Target, the lactose/cellobiose-specific IIA subunit of an Erysipelotrichaceae PTS system: MDNKIVETSFDIIFNAGEARTECERGLKALEELDYETAENHLKTANEFIVKAHTKHTEILQSYIGEMEGQPFYMIFSHAQDTLMTINSEILIAKHLIKISKALYDKIK

Starting nanobody, numbered sequentially along the chain: DVQLQASGGGSVQAGGSLRLSCVASQNIFDDNVSGWYRQVPGSQRERVALIWYDIIYYAGSVEGRFTISRDNAKNSIYLQMNNLKPEDSAVYYCRADVGLGYWGQGTQVTVSS

In silico complex, binder last:
């Protein structure tokens, strides 16, 4: 159990960062109105964010199951904040794609 | 825009040592997750060592042989690799998570029997 929470927290940060990288690429494609490329990047971003959420849930379940109290690691707090912030950005990006498509269809 | 420059790779015999360096274009290592990954052709990059403040992770295969360190004044992280084995041969990449994941270009490490 030593270092497992630390290791998994680094995994969360890595996967969230990869998700954000793909989200950025999707938004850049959206700037060019390349909706297919944008949507593909957001799909990949979502795959990474799901991995990060799975790891986050594993840590939460280990805390819930401990009777003696599990040590709290600052890296886990950082990982949780990173994950939640990036998850929110991806949600917004998905909606931006939909809004852009709707506007494009009405003005073309 | 963050740029990372990795250096210090080379060829050594088994049991030898190398020290890798990664210099950032900006002061980013003092409060961001960073570290070293490695890749053998045909495989995915694997974690080697990561650091955040004074929290450090080592892969089991390198623990006790490799040491990651940081020098904030030089915008640098290092990987001291001791008792190198042929299995450590790979391209080594540094990475920093500064909102996005930034990669340095790799530096080749080759360990001969």
């Amino acid at each position: 159990m030593d270092n497992k929470i630390v290791e998994t927290s680094f995994d969360i940060i890595f996967n969230a960062g990869e998700a954000r990288t793909e989200c950025e690429r999707g938004l850049k494609a959206l700037e060019e109105l390349d909706y297919e490329t944008a949507e593909n990047h957001l799909k990949t971003a979502n795959e990474f964010i799901v991995k990060a959420h799975t790891k986050h849930t594993e840590i939460l379940q280990s805390y819930i199951g401990e009777m003696e109290g599990q040590p709290f690691y600052m890296i886990f707090s950082h990982a949780q904040d990173t994950l939640m912030t990036i998850n929110s950005e991806i949600l917004i990006a998905k909606h931006l794609i939909k809004i852009s498509k709707a506007l494009y269809d009405k003005i073309k | 825009d963050v740029q990372l420059q990795a250096s210090g790779g080379g060829s050594v015999q088994a049991g030898g040592s190398l020290r890798l360096s990664c210099v950032a274009s900006q002061n980013i290592f003092d409060d961001n997750v960073s570290g070293w990954y490695r890749q053998v052709p045909g495989s995915q990059r694997e974690r080697v060592a990561l650091i955040w403040y004074d929290i450090i992770y080592y892969a089991g295969s390198v623990e006790g042989r490799f040491t990651i360190s940081r020098d904030n004044a030089k915008n640098s992280i290092y990987l001291q690799m001791n008792n190198l084995k042929p299995e450590d041969s790979a391209v080594y990449y540094c990475r920093a998570d500064v909102g996005l994941g930034y990669w340095g270009q790799g530096t080749q490490v080759t360990v001969s029997s």

All structures and effects on binding below are a model's predictions, presumably reasonable but not measured.

## Mutant 1

Leu100Gly, in CDR3, was predicted to strengthen binding and was kept. The leucine had packed against target Arg20, whereas glycine only grazed target Gly17, Arg20 and Thr21. Neighboring binder Gly101 gained a backbone hydrogen bond to target Thr21, suggesting that losing the side chain let the loop settle closer.

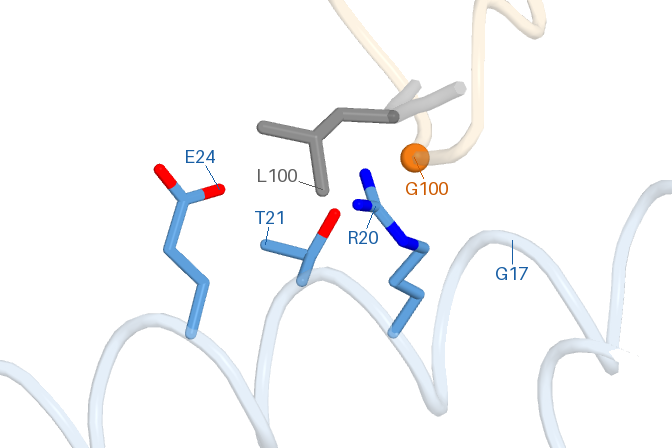
Leu100Gly beside target Gly17, Arg20, Thr21 and Glu24, with the old side chain gray, the new residue orange and the target blue. Only one of the repeated predictions is pictured each time, with dashes for its possible hydrogen bonds; only those that persist from model to model count as bonds in the text.

## Mutant 2

Val33Pro/Tyr57Asp was predicted to stabilize the complex, and both mutations were carried forward. In CDR1, proline kept valine's packing on target Phe10 and Ile13 and added His78. In CDR2, aspartate gave up tyrosine's hydrogen bond to target Glu7 and put a like charge near it. Binder Arg47 also lost its salt bridge to target Asp11, and the Gly101 hydrogen bond disappeared. Proline looked the likelier benefit, but the pair was not separated.

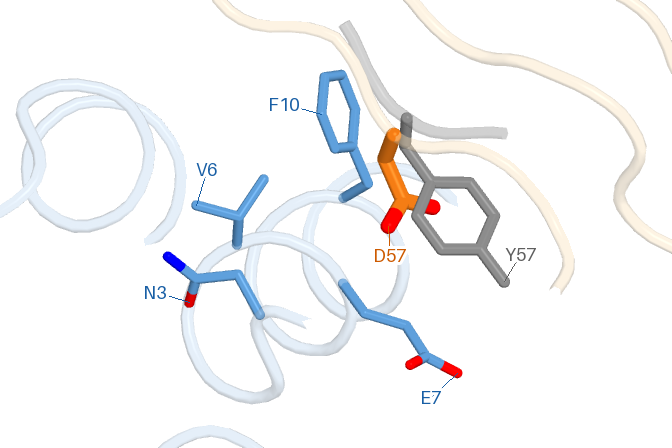
Tyr57Asp with target Asn3, Val6, Glu7 and Phe10.

## Mutant 3

Asp97Phe, in CDR3, was expected to hurt considerably and was dropped. Aspartate had packed only on target Ile13, while the ring also reached Phe14, Gly17, Thr82 and Ile86. That largely nonpolar patch should suit phenylalanine, so the contacts did not explain the result.

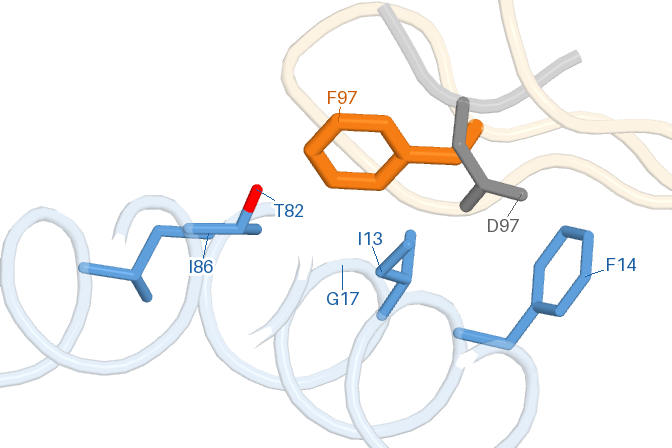
Asp97Phe with target Ile13, Phe14, Gly17, Thr82 and Ile86.

## Mutant 4

Phe29Ser/Ser34Leu/Asp97Phe was a better predicted binder and became the best design so far. Phe97 reached the same patch as before, but the pose shifted. In CDR1, Leu34 lightly touched target Phe10 and Phe14, where serine had made no steady contact; position 29 made none with either residue.

Binder Gly101 gained a backbone-to-backbone hydrogen bond with target Gly17, and binder Asp1 a salt bridge with target Arg25. Binder Pro33 traded target His78 for Phe14, while binder Tyr37 and Ile55 lost packing on target Phe14 and Val6, respectively. Since Asp97Phe alone had hurt the prediction, one or both CDR1 mutations probably helped accommodate the ring.

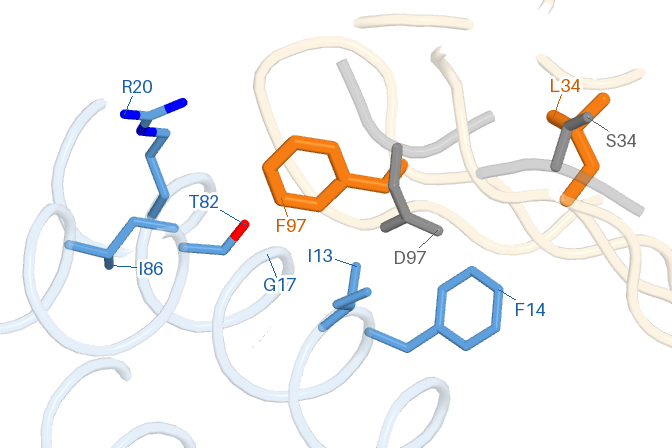
Asp97Phe and Ser34Leu with target Ile13, Phe14, Gly17, Arg20, Thr82 and Ile86.

## Mutant 5

Asp57Phe/Gly100Leu/Tyr102Val was predicted to weaken binding sharply and was set aside. Phe57 packed on target Asn3, Glu7 and Phe10, improving on aspartate's faint contacts. In CDR3, however, Leu100 only brushed the target, and Val102 lost tyrosine's packing on target Thr21. The binder's Asp1 salt bridge also went. The CDR3 changes may have outweighed any gain in CDR2.

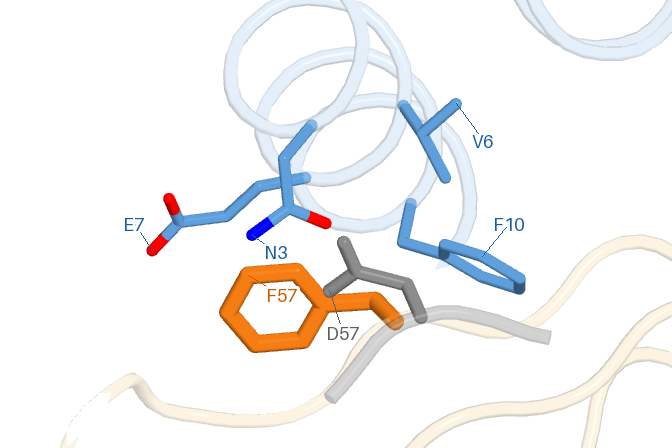
Asp57Phe with target Asn3, Val6, Glu7 and Phe10.

## Mutant 6

Gly35Ala/Ala59Gly/Gly101Lys was a far poorer predicted binder and was discarded. The model could not place it reliably, so its contacts were unknown. Previously, binder Gly35 and Ala59 had only grazed target Phe14 and Asp2, respectively, while Gly101 had hydrogen-bonded to target Gly17 and Thr21. Lysine might have crowded that close approach, though it was not tested alone.

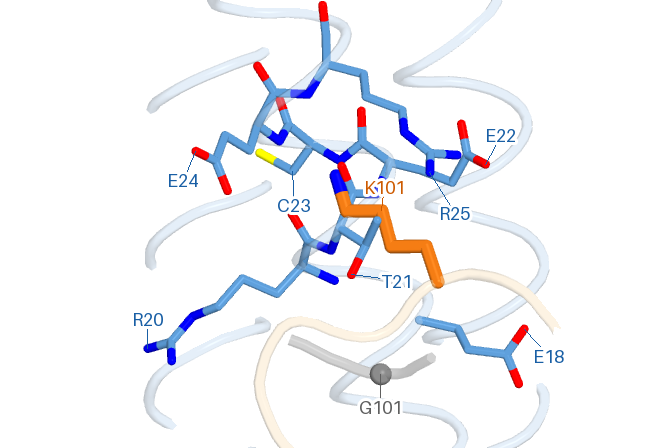
Gly101Lys laid onto the earlier design's pose, near target Glu18, Arg20, Thr21, Glu22 and Arg25.

## Mutant 7

Tyr102Ile was predicted to destabilize the complex and was not kept. Tyrosine had packed on target Thr21, which isoleucine scarcely reached, and binder Asp1 lost its salt bridge. Extra packing by binder Leu50 and Asp57 apparently did not compensate. A broad ring may cover this spot better than a short, branched side chain.

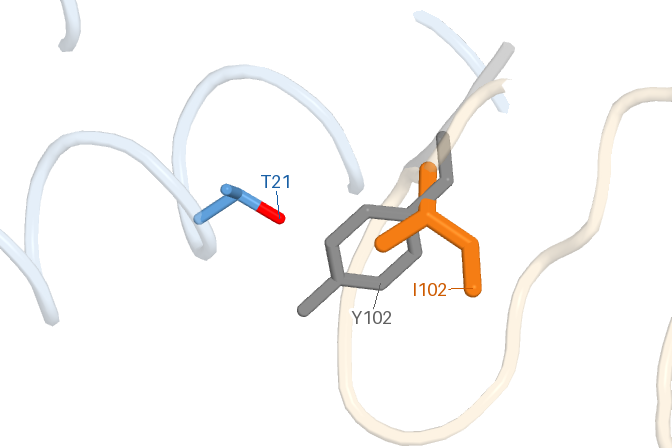
Tyr102Ile with target Thr21.

## Mutant 8

Asp57Ile left predicted binding about the same, and aspartate stayed. Isoleucine packed on target Asn3, Val6 and Glu7, which aspartate had only skimmed. Neither closer packing nor removing a charge near target Glu7 made a clear difference, suggesting that this position contributed little in this pose.

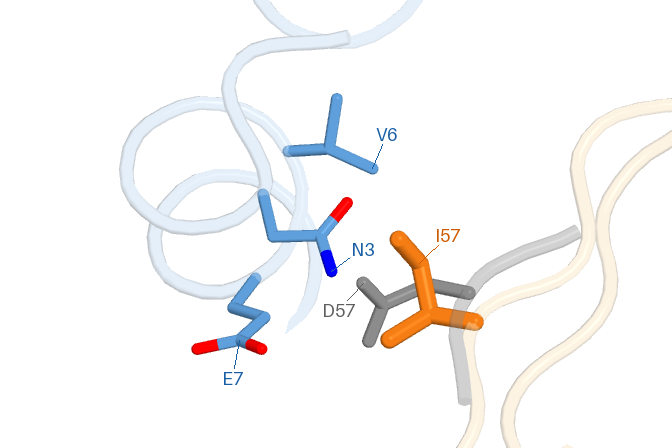
Asp57Ile with target Asn3, Val6 and Glu7.

## Mutant 9

Leu50Val/Ile55Met/Gly101Lys was expected to hurt badly and was dropped. No dependable pose emerged. In CDR2, Leu50 had packed on target Phe10, and Ile55 had lightly touched Val6, Phe10 and Ile75. Shortening Leu50 could have cost packing, but Gly101Lys, shared with mutant 6, was the common suspect.

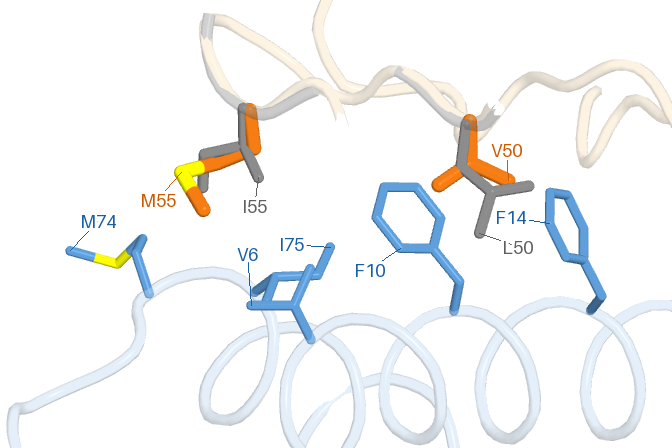
Ile55Met and Leu50Val laid onto the earlier design's pose, with target Val6, Phe10, Phe14, Met74 and Ile75.

## Mutant 10

Gly100Glu was predicted to weaken binding greatly, so glycine remained. Glutamate packed on target Arg20 and Thr21 but brought its charge close to target Glu24. Binder Tyr102 lost its packing on target Thr21, and Asp1 its salt bridge. Repulsion may have contributed, but the earlier gain from removing leucine suggested that bulk itself was a problem.

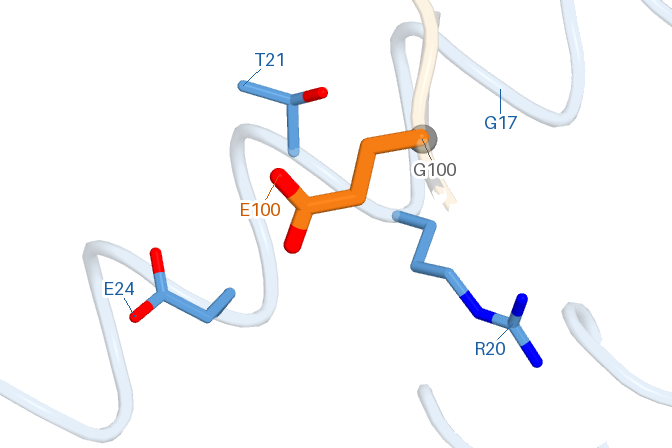
Gly100Glu with target Gly17, Arg20, Thr21 and Glu24.

## Mutant 11

Gly99Asn, in CDR3, was predicted to be roughly neutral and was not adopted. Both residues hydrogen-bonded to target Arg20 through the backbone, which probably explained why the added side chain mattered so little.

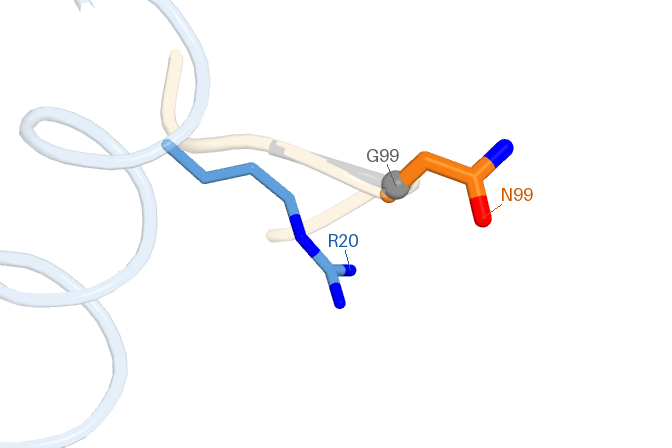
Gly99Asn with target Arg20.

## Mutant 12

Tyr58Ser/Arg95Lys/Gly101Phe was predicted to destabilize the complex severely and was set aside. Ser58 lost a faint CDR2 contact with target Asp2. In CDR3, Lys95 kept the salt bridge to target Glu18 but not arginine's packing on Phe14.

Phe101 packed on target Ile13, Phe14, Gly17 and Glu18 and still hydrogen-bonded to Thr21, but lost the backbone bond to Gly17. Binder Phe97 came off target Phe14, and binder Pro33 off target Phe10. The new ring may have displaced existing contacts, although its effect was not isolated.

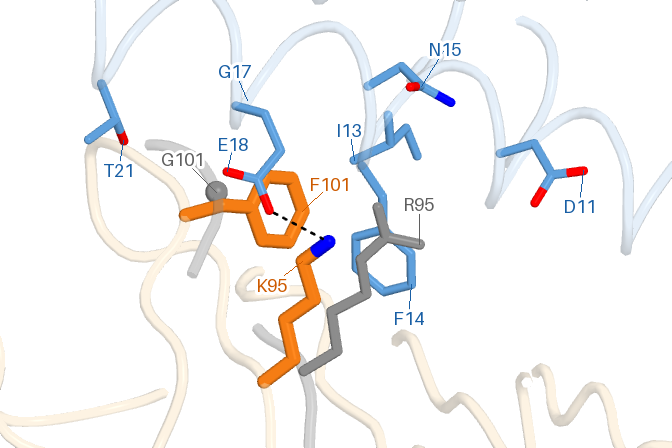
Gly101Phe and Arg95Lys with target Ile13, Phe14, Gly17, Glu18 and Thr21.

## Mutant 13

Pro33Val/Leu34Ala/Phe97Asp was a much poorer predicted binder and was discarded. Val33 held target Phe10 and Ile13 but lost Phe14, Ala34 made no steady contact, and Asp97 packed only on target Ile13. Together, the mutations thinned the nonpolar cover around target Phe14, a plausible cause.

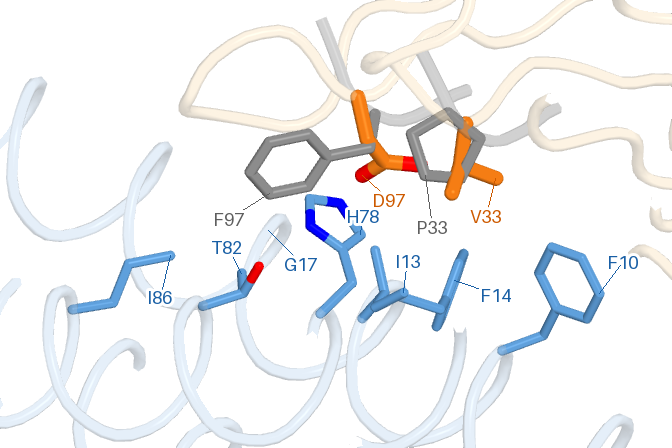
Phe97Asp and Pro33Val with target Phe10, Ile13, Phe14, His78, Thr82 and Ile86.

## Mutant 14

Leu34Tyr/Ala96Asp/Tyr102Gly was expected to hurt substantially and was not kept. The original residues had touched target Phe10, Phe14 or Thr21, but no replacement made steady contact. The pose shifted, taking binder Pro33 off target Phe14 and binder Phe97 off target Gly17. Losing the ring at 102 or placing a charge at 96, in CDR3 beside target Phe14, could each have contributed.

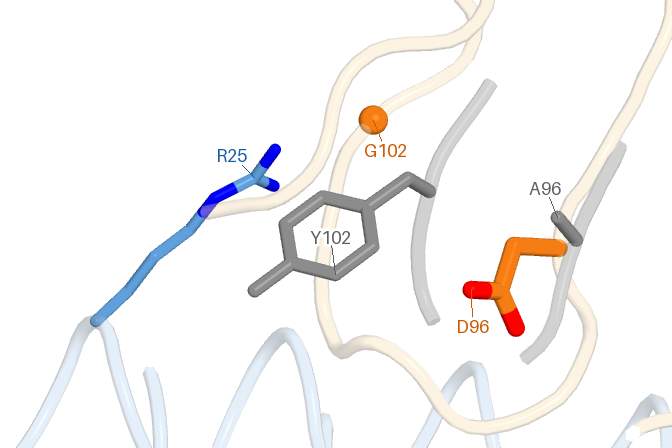
Tyr102Gly and Ala96Asp near target Arg25, with the old binder laid onto the new pose.

## Mutant 15

Phe97Glu was predicted to weaken binding markedly, and phenylalanine stayed. Glutamate still packed on target Ile13 and Phe14 but no longer on Gly17, Thr82 or Ile86, and binder Pro33 lost target Phe10. A carboxylate probably suited this nonpolar patch poorly. In this background, unlike that of mutant 3, the ring was favored over an acid.

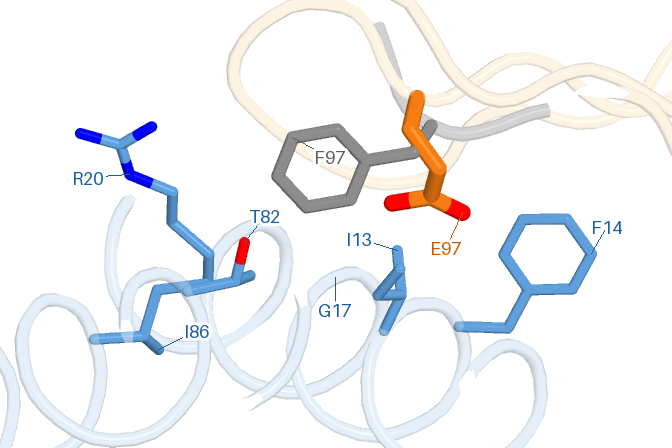
Phe97Glu with target Ile13, Phe14, Gly17, Arg20, Thr82 and Ile86.

## Mutant 16

Gly100Leu was predicted to destabilize the complex strongly and was dropped. Leucine packed on target Arg20, Thr21 and Glu24, yet binder Tyr102 lost its packing on target Thr21, as it had with glutamate at 100. With charged and nonpolar replacements both disfavored, the loop probably needed glycine's small size or backbone freedom.

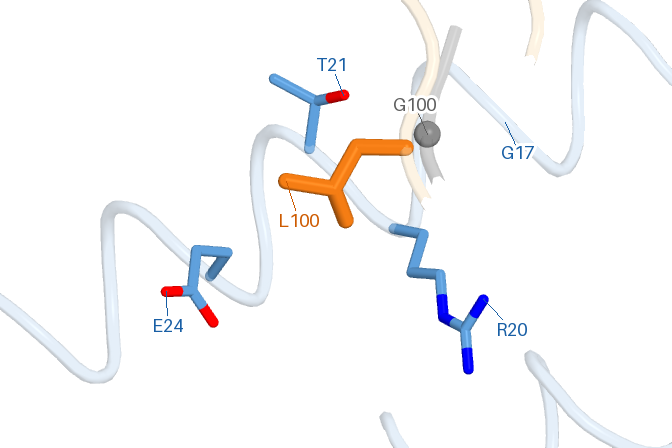
Gly100Leu with target Gly17, Arg20, Thr21 and Glu24.

## Mutant 17

Leu34Tyr/Gly101Leu was a far poorer predicted binder than the best design so far and was set aside. Tyr34 lost leucine's light contacts. Leu101 packed on target Phe14, Gly17 and Glu18 but gave up both backbone hydrogen bonds. As in mutant 12, binder Phe97 lost target Phe14 and binder Pro33 lost target Phe10, hinting that bulk at 101 disturbed nearby packing.

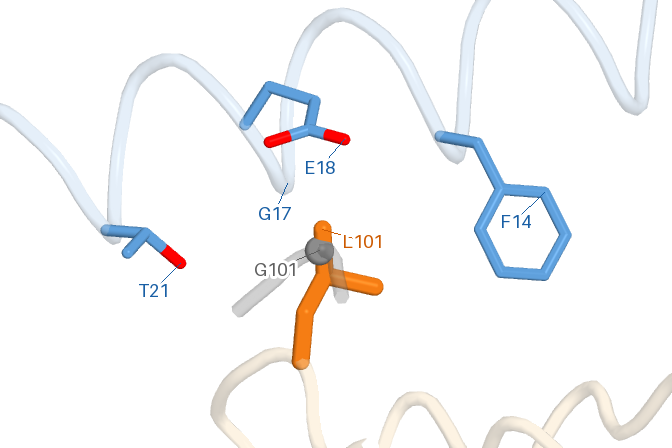
Gly101Leu with target Phe14, Gly17, Glu18 and Thr21.

## What the predictions favor

The best design overall was mutant 4, carrying Phe29Ser/Val33Pro/Ser34Leu/Tyr57Asp/Asp97Phe/Leu100Gly. It was a far better predicted binder than the starting nanobody, with a confidently modelled interface.

Final sequence: DVQLQASGGGSVQAGGSLRLSCVASQNISDDNPLGWYRQVPGSQRERVALIWYDIIDYAGSVEGRFTISRDNAKNSIYLQMNNLKPEDSAVYYCRAFVGGGYWGQGTQVTVSS

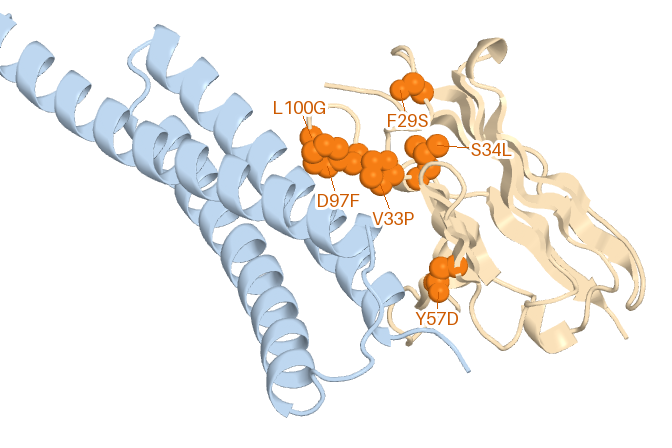
The final complex, with the target pale blue, the binder pale orange and side chains that differ from the start as orange spheres.

The predictions favored nonpolar cover over target Phe10, Ile13 and Phe14, supplied by binder Pro33, Leu50, Trp52 and Phe97. Trp52, never varied, also reached target Met74, Ile75 and His78. Phe97 extended to target Thr82 and Ile86, but was favored only once Ser29 and Leu34 accompanied it.

Along target Gly17, Arg20 and Thr21, the predictions favored a close-lying CDR3 backbone: hydrogen bonds from positions 99 and 101, glycine at 100 and probably 101, and tyrosine at 102. Salt bridges completed the modelled interface, joining binder Arg95 to target Glu18, binder Arg47 to target Asp2 and Glu7, and binder Asp1 to target Arg25. Position 57 tolerated isoleucine, and 99 asparagine.

The changes to avoid were bulk at 100, an acid at 97 in the final background, and a smaller residue at 102. Every replacement of Gly101 was also disfavored, though always alongside other mutations. Added packing did not by itself improve predicted binding, particularly when existing contacts were lost with it.